User: Here are the two sequences, the first being the target, the ribosomal maturation protein DarP from Gammaproteobacteria, which may be shown as a single domain.
Target, DarP: MADDTHLDDEDFGPSKTELKREMTARQDLGVALTQLSERELAQIPIDDERLRLAIEEVKRITTKSARRRHFQFIGKLMRDIDPEPIQRALDLLHNAHVQRTEAFHELENLRDAVLAQGDSGVQLVMDRWPQADRQQLRQIVRQHAKESGAGKPPAASRKLFKYLRSLSEEA
Starting binder, a 65-residue minibinder: SALELMKAQVEVYGLRAQFFESEYKEAKAQGKSEKLISEVKGDVDKYTALFEKSYREYKAAEAAQ

Predicted starting complex, target first:
Amino acid sequence: MADDTHLDDEDFGPSKTELKREMTARQDLGVALTQLSERELAQIPIDDERLRLAIEEVKRITTKSARRRHFQFIGKLMRDIDPEPIQRALDLLHNAHVQRTEAFHELENLRDAVLAQGDSGVQLVMDRWPQADRQQLRQIVRQHAKESGAGKPPAASRKLFKYLRSLSEEA
Amino acid sequence: SALELMKAQVEVYGLRAQFFESEYKEAKAQGKSEKLISEVKGDVDKYTALFEKSYREYKAAEAAQ
């Protein structure tokens, strides 16, 4: 490392650091697969049975040093396969929390739009859930207007969100 | 199929044995600790035995078809 401290490897084409990063990424991808449940792993398109068997063997390897060496072996197997379908499937599994967060924010945005439009905003909810109670929505929207004009805590806003959430869970 | 899964198991044990045999030779050449060299040698012996056992089982199953 001493000779490289003053010069970046980027001056000599693909750097040693970049190559190591690619190898580490392959090993990390393989290690991530070993951390999945059997149900989750079944959703990953692993076409190579050798890789699948190597991932499953982790359960029989108990010491830290042996597991580390096994992960290095998994990394070698990963070199010969296309990682993109596997990475894509892993991203989908991890997005479950993101999707719940996005659904939550969509309901918040709808609530805000409804309250901002007043009586006209009620139709936004009716367009999405025809079974919604129009009179209850009108009551909530008018409650919000009173609260805003009087500087009161936003009870209508919380009430609307809970109602919208109940509608989304019914559908 | 069951026979294809058995064949894949033979191949993976063989690849593991070869991988650790290479690591064993490299560790000896680099003068790594006797403890590390012994642990890697244990892996070589383990997966060589598993390869040989699984190979016999696969060939027996292949002959029975």
Where does the binder sit, and what is the evidence?

Advisor: The site is mostly helical: target residues Glu49, Arg50, Leu53, Glu57, Arg60, Ser65, Arg69, His70, Gln72, Phe73 and Lys76, plus Ile61 in a loop. It mixes a greasy strip (Leu53, Phe73) with many basic groups and a few acidic ones. The binder's first helix lays Leu5, Val12, Leu15 and Phe19 along that strip, while Glu39 and Asp43 on its second helix form salt bridges with target Arg69. Structures and outcomes alike are computed: each effect comes from comparing how a structure prediction model scores the interfaces, not from an experiment.

User: The starting binder is the first template. Predict the outcome of L15R on complex formation with the target.

Advisor: In the template, binder Leu15 rests against the target's Arg50 and Phe73. Complex formation is predicted to be disfavoured, so the template stays as it is. The model gives no dependable placement for Arg15, so its new contacts are unknown. A likely reason is charge: the substitution puts a positive group where a greasy one sat, close to the target's own Arg50.

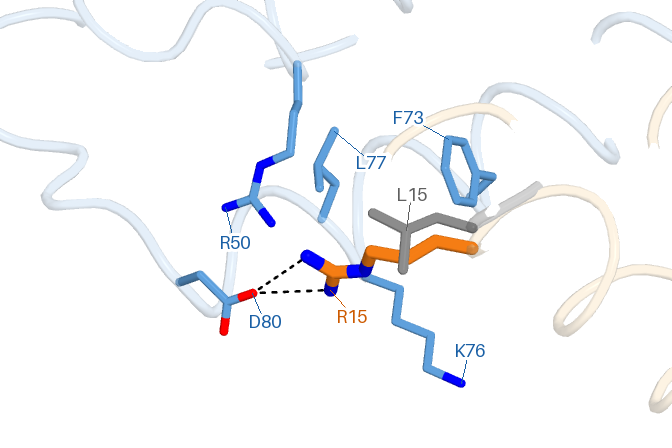
Close-up of L15R, with the old side chain in gray, the new one in orange and target residues Arg50, Phe73, Lys76, Leu77 and Asp80 in blue. Dashes in these pictures mark polar contacts in a single prediction; the text counts only contacts that most of the models share.

User: What happens to binding of the target when the binder carries V12I and F19M together?

Advisor: Binder Val12 touches the target's Arg50 and Phe73, and binder Phe19 covers Gln72, Phe73 and Lys76. Binding probably deteriorates, and the template is kept. The variant's pose is too uncertain to read contacts from. Losing the aromatic ring at position 19 may matter, since it lies against another ring and a lysine, but the trial can't separate the two substitutions.

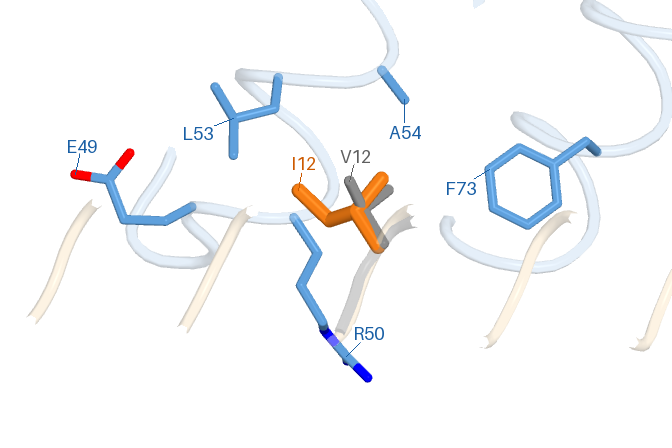
Close-up of V12I, laid onto the earlier design's pose, near target residues Glu49, Arg50, Leu53, Ala54 and Phe73.

User: Explain what V12L alone does to the binding of the binder.

Advisor: Val12 starts from the same contacts, target Arg50 and Phe73. The substitution is predicted to leave binding about unchanged, so it is not carried forward. Leu12 keeps both contacts and adds target Leu53 and Ala54. Both side chains are greasy, which probably explains why the site accepts either; the extra contacts bring no predicted gain.

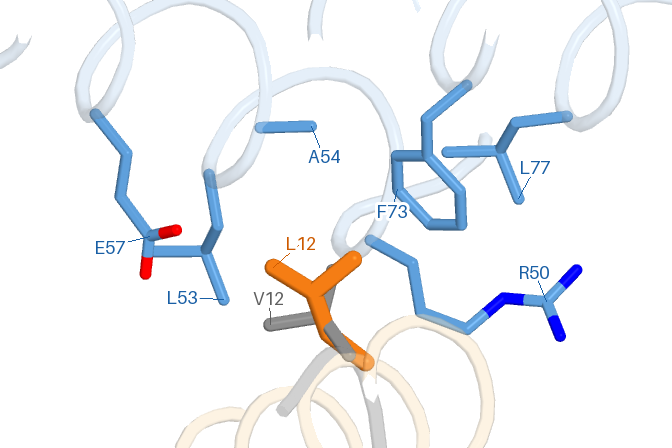
Close-up of V12L near target residues Arg50, Leu53, Ala54, Glu57, Phe73 and Leu77.

User: Now the second helix. Predict the outcome of F51Y on complex formation with the target.

Advisor: Binder Phe51 has no steady contact with the target. Complex formation is predicted to be favoured, and the binder with Tyr51 becomes the template. Tyr51 doesn't touch the target steadily either, so the contacts leave this gain unexplained.

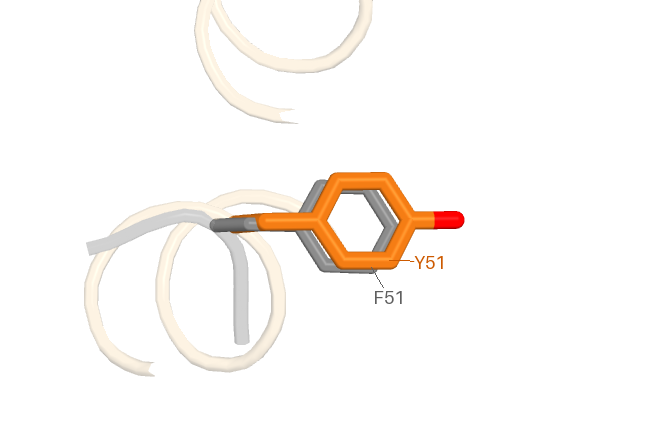
Close-up of F51Y, where no target residue is close enough to be drawn.

User: With Tyr51 in place, what happens to binding of the target when the binder carries E23D?

Advisor: Glu23, near the end of the first helix's contact face, only grazes the target's Gln72. Binding probably deteriorates, and the template doesn't change. Asp23 has no steady contact. It carries the same charge on a shorter side chain, so lost reach is a plausible reason, though the original contact is slight.

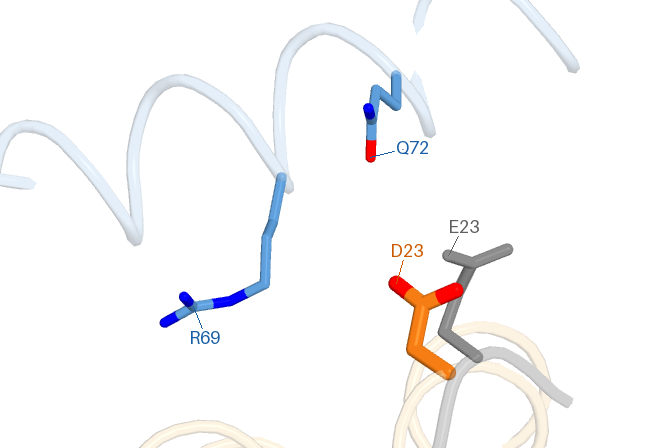
Close-up of E23D near target residues Arg69 and Gln72.

User: Explain what L5M, R16H and F19I, made together, do to the binding of the binder.

Advisor: Leu5 lies on target Leu53. Arg16 hydrogen-bonds to target His70 and also rests on His70 and Phe73. Phe19 covers Gln72, Phe73 and Lys76. The trio is predicted to impair binding severely, and the template stays. No trustworthy pose shows what replaces those contacts. As with F19M, position 19 loses its aromatic ring, which may contribute, but the damage can't be assigned to one substitution.

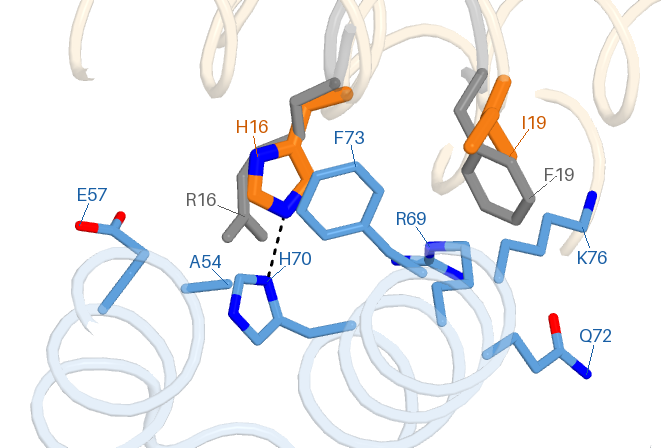
Close-up of R16H and F19I near target residues Ala54, Glu57, Arg69, His70, Gln72, Phe73 and Lys76.

User: Predict the outcome of E39M on complex formation with the target.

Advisor: Glu39, on the second helix, forms a salt bridge with target Arg69 and a hydrogen bond to target Ser65. Complex formation is predicted to be strongly disfavoured, so Glu39 remains. The model doesn't settle on a position for Met39. The likely reason is simple: methionine has no charge to pair with the arginine. This substitution is made alone, so the predicted loss belongs to it.

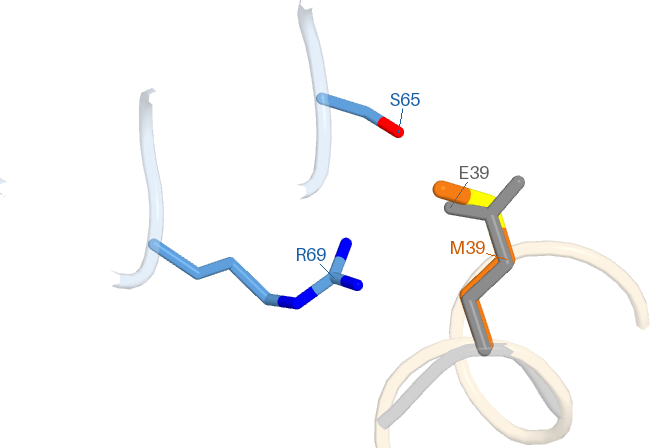
Close-up of E39M, laid onto the earlier design's pose, near target residues Ser65 and Arg69.

User: What happens to binding of the target when the binder carries L5Q, E11N and R16A?

Advisor: Before the change, Leu5 lies on target Leu53, Glu11 on Arg50, and Arg16 on His70 and Phe73, with a hydrogen bond to His70. Binding probably improves by a wide margin, and all three substitutions enter the template. Yet Gln5 has no steady contact, Asn11 keeps Arg50, and Ala16 keeps only Phe73; binder Ala8 newly meets target Glu49. Contacts alone don't explain the gain. Taking a positive charge away from a surface rich in basic residues may help, but the three effects aren't separated.

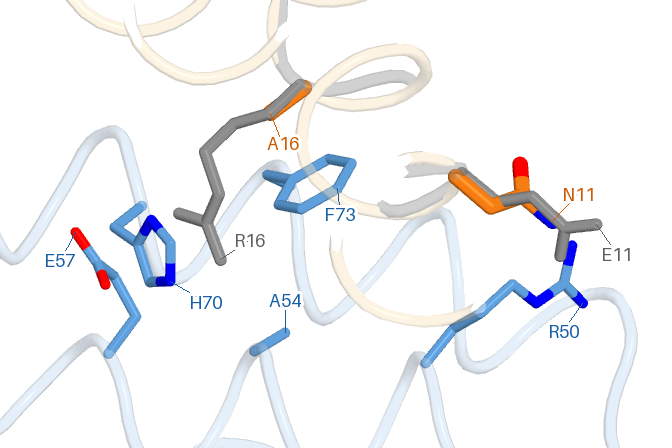
Close-up of R16A and E11N near target residues Arg50, Ala54, Glu57, His70 and Phe73.

User: Explain what Q5L and V12L, made together on this new template, do to the binding of the binder.

Advisor: Gln5 has no steady target contact, while Val12 touches target Arg50, Leu53 and Phe73. The pair is predicted to impair binding, so Gln5 and Val12 both stay. Leu5 regains target Leu53, and Leu12 adds Ala54 to Val12's contacts, but Ala8 loses Glu49. The listed contacts don't account for the decline, and the pair doesn't show which substitution is responsible.

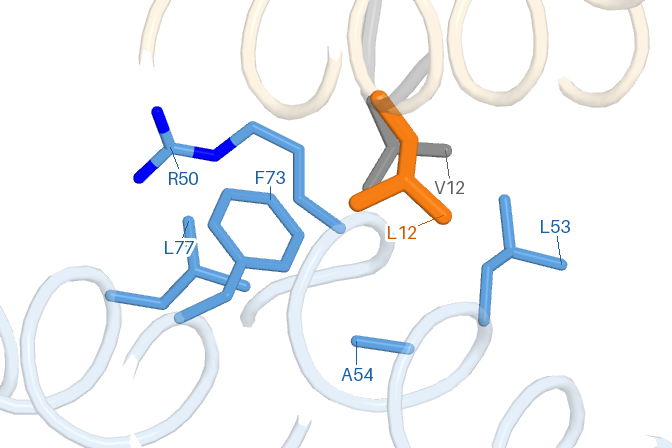
Close-up of V12L near target residues Arg50, Leu53, Ala54, Phe73 and Leu77.

User: Predict the outcome of Q5L with A16E on complex formation with the target.

Advisor: Again Gln5 has no steady contact; Ala16 rests on target Phe73. Complex formation is predicted to be favoured, and the template now carries Leu5 and Glu16. Leu5 meets target Glu49 and Leu53. Glu16 keeps Phe73 and hydrogen-bonds to His70, while binder Tyr13 gains a hydrogen bond to Glu57. Some contacts go: Leu15 with Arg50, and Lys46 and Tyr47 with Glu57. An acidic, hydrogen-bonding group beside His70 probably suits this basic surface, though Leu5 may share the credit.

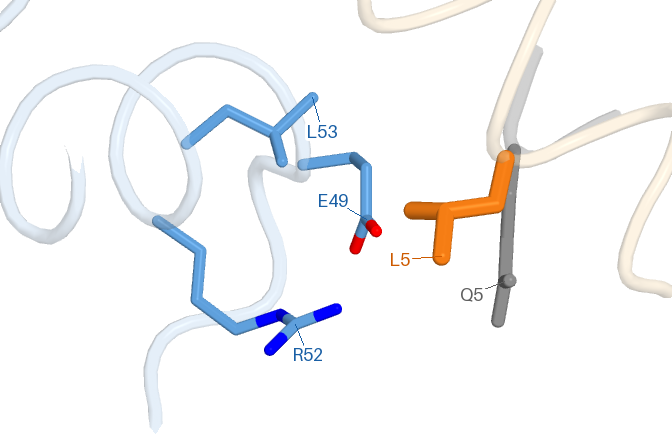
Close-up of Q5L near target residues Glu49, Arg52 and Leu53.

User: What happens to binding of the target when the binder carries Y13W and F20Y?

Advisor: Tyr13 lies on target Glu57 and hydrogen-bonds to it; Phe20 lies on target Arg69. Binding probably stays level, and the template is left alone. Trp13 still covers Glu57 but loses the hydrogen bond. Tyr20 keeps Arg69 and adds a hydrogen bond to the backbone of His70. One polar contact may make up for the other, and both positions stay aromatic.

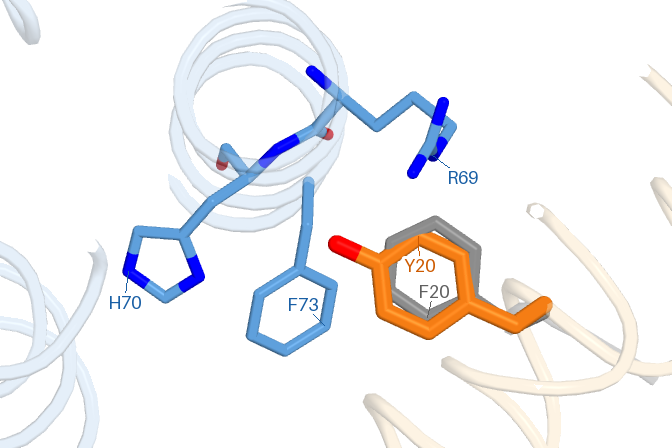
Close-up of F20Y near target residues Arg69, His70 and Phe73.

User: Explain what E16Q, F19L and L50Y do together to the binding of the binder.

Advisor: Glu16 hydrogen-bonds to target His70 and touches Phe73. Phe19 covers Gln72, Phe73 and Lys76. Leu50, on the second helix, only brushes Glu57. The trio is predicted to impair binding heavily, and none of it is kept. The new side chains have no reliable placement. Loss of the acid at 16 and of the ring at 19 are both plausible causes, but the trial doesn't tell them apart.

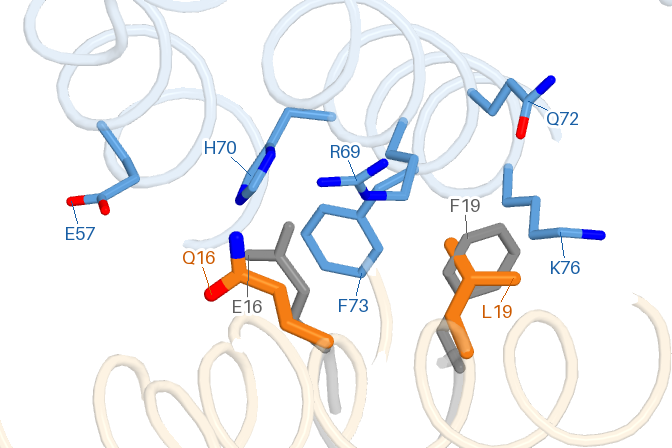
Close-up of F19L and E16Q near target residues Glu57, Arg69, His70, Gln72, Phe73 and Lys76.

User: Predict the outcome of E16H with E23K on complex formation with the target.

Advisor: Glu16 has its hydrogen bond to target His70 and its contact with Phe73; Glu23 grazes Gln72. Complex formation is predicted to be strongly disfavoured, so both glutamates remain. His16 keeps Phe73 but not the hydrogen bond, and Lys23 has no steady contact. Tyr13 also loses its hydrogen bond to Glu57, although Lys46 and Tyr47 regain contacts there. Removing two negative charges from a binder that faces many basic residues is the likely problem.

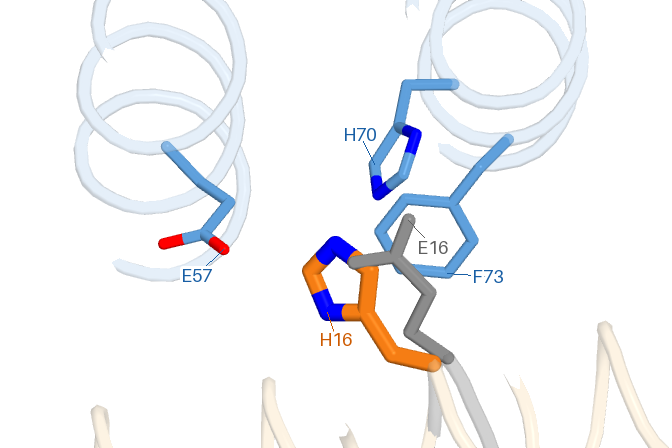
Close-up of E16H near target residues Glu57, His70 and Phe73.

User: What happens to binding of the target when the binder carries Y13T, L15F and E16Y?

Advisor: Tyr13 contacts and hydrogen-bonds to target Glu57, Leu15 lies on Phe73, and Glu16 reaches His70 and Phe73. Binding probably deteriorates sharply, and the template holds. The model can't place the three new residues with confidence. The trio gives up the acid at 16 and the aromatic ring at 13, either of which may hurt; L15F can't be judged separately.

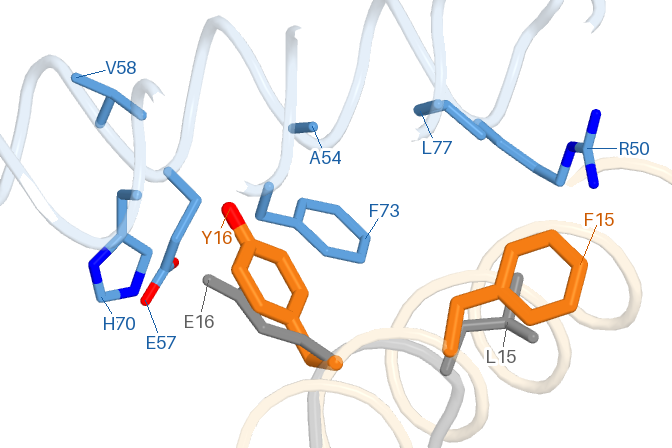
Close-up of E16Y and L15F near target residues Arg50, Ala54, Glu57, Val58, His70, Phe73 and Leu77.

User: Explain what V12L and F19L do together to the binding of the binder.

Advisor: Val12 touches target Arg50, Leu53 and Phe73; Phe19 covers Gln72, Phe73 and Lys76. The pair is predicted to impair binding badly, and the template is unchanged. Leu12 swaps Arg50 for Ala54, and Leu19 loses Gln72. Elsewhere, Glu16 loses its hydrogen bond to His70 and ends up near the like-charged Glu57. V12L alone was about neutral in the starting binder, so the missing ring at 19 is the likelier cause, though not a proven one.

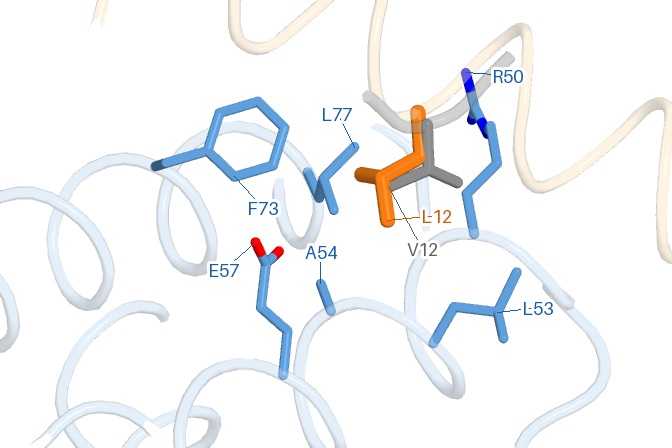
Close-up of V12L near target residues Arg50, Leu53, Ala54, Glu57, Phe73 and Leu77.

User: Predict the outcome of N11Y, E16F and F20N on complex formation with the target.

Advisor: Asn11 barely reaches target Arg50, Glu16 contacts His70 and Phe73, and Phe20 lies on Arg69. Complex formation is predicted to be strongly disfavoured, and the template stands. Tyr11 settles on Arg50, Phe16 spreads over Ala54, Glu57, Val58, His70 and Phe73, and Asn20 hydrogen-bonds to His70 but leaves Arg69. So more contact doesn't mean a better prediction. Losing the acid at 16 may outweigh the added greasy surface, though the three changes are not separated.

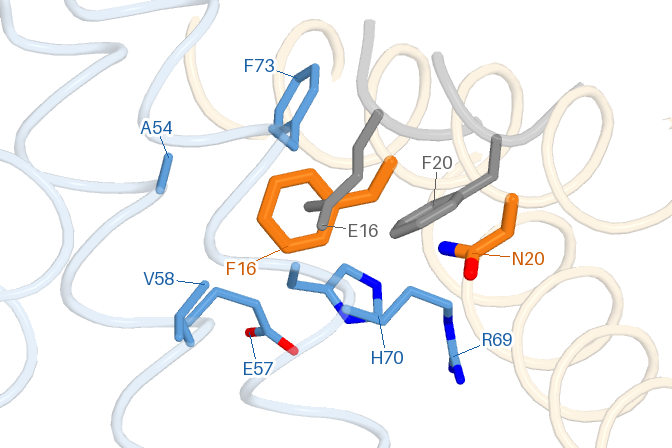
Close-up of E16F and F20N near target residues Ala54, Glu57, Val58, Arg69, His70 and Phe73.

User: Which design is the overall best, and how does it differ from the starting binder?

Advisor: It is the template formed by Q5L with A16E. Relative to the start it carries E11N, R16E and F51Y, with Leu5 back to its original identity, and its predicted binding is far better.
Best design: SALELMKAQVNVYGLEAQFFESEYKEAKAQGKSEKLISEVKGDVDKYTALYEKSYREYKAAEAAQ

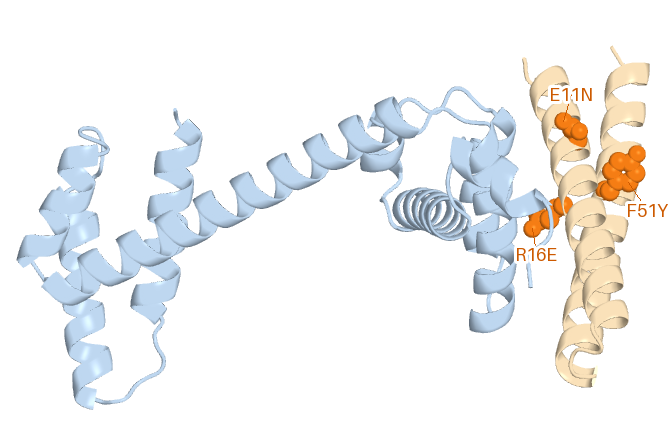
The whole final complex, with the target in pale blue, the binder in pale orange and the side chains that differ from the start as orange spheres.

User: What does this target want from a binder?

Advisor: The predictions favor a greasy, partly aromatic first helix with acids at chosen points. Along the target's Leu53 and Phe73, keep Leu15, and keep Val12, where leucine is tolerated on its own. Arginine at 15 is predicted to hurt. Keep Phe19: every trial that replaces it with methionine, isoleucine or leucine looks worse, though always alongside other changes. Leu5 suits Leu53, but its value is less certain, because glutamine there was part of a large predicted gain.

At 16, beside His70, glutamate is the favored choice. Arginine and alanine belong to weaker templates, and histidine, glutamine, tyrosine and phenylalanine all appear in losing combinations. Keep an aromatic residue at 13, near Glu57, and at 20, against Arg69.

On the second helix, Glu39 is the clearest requirement: it pairs with Arg69, and an uncharged replacement is predicted to be costly. Asp43 pairs with the same arginine but is untested. Glu23 is worth keeping, as even aspartate looks worse. Tyr51 helps for reasons the contacts don't show.

Avoid adding positive charge against this basic surface, giving up the acids at 16 and 39, or trading them for greasy bulk just to gain contacts.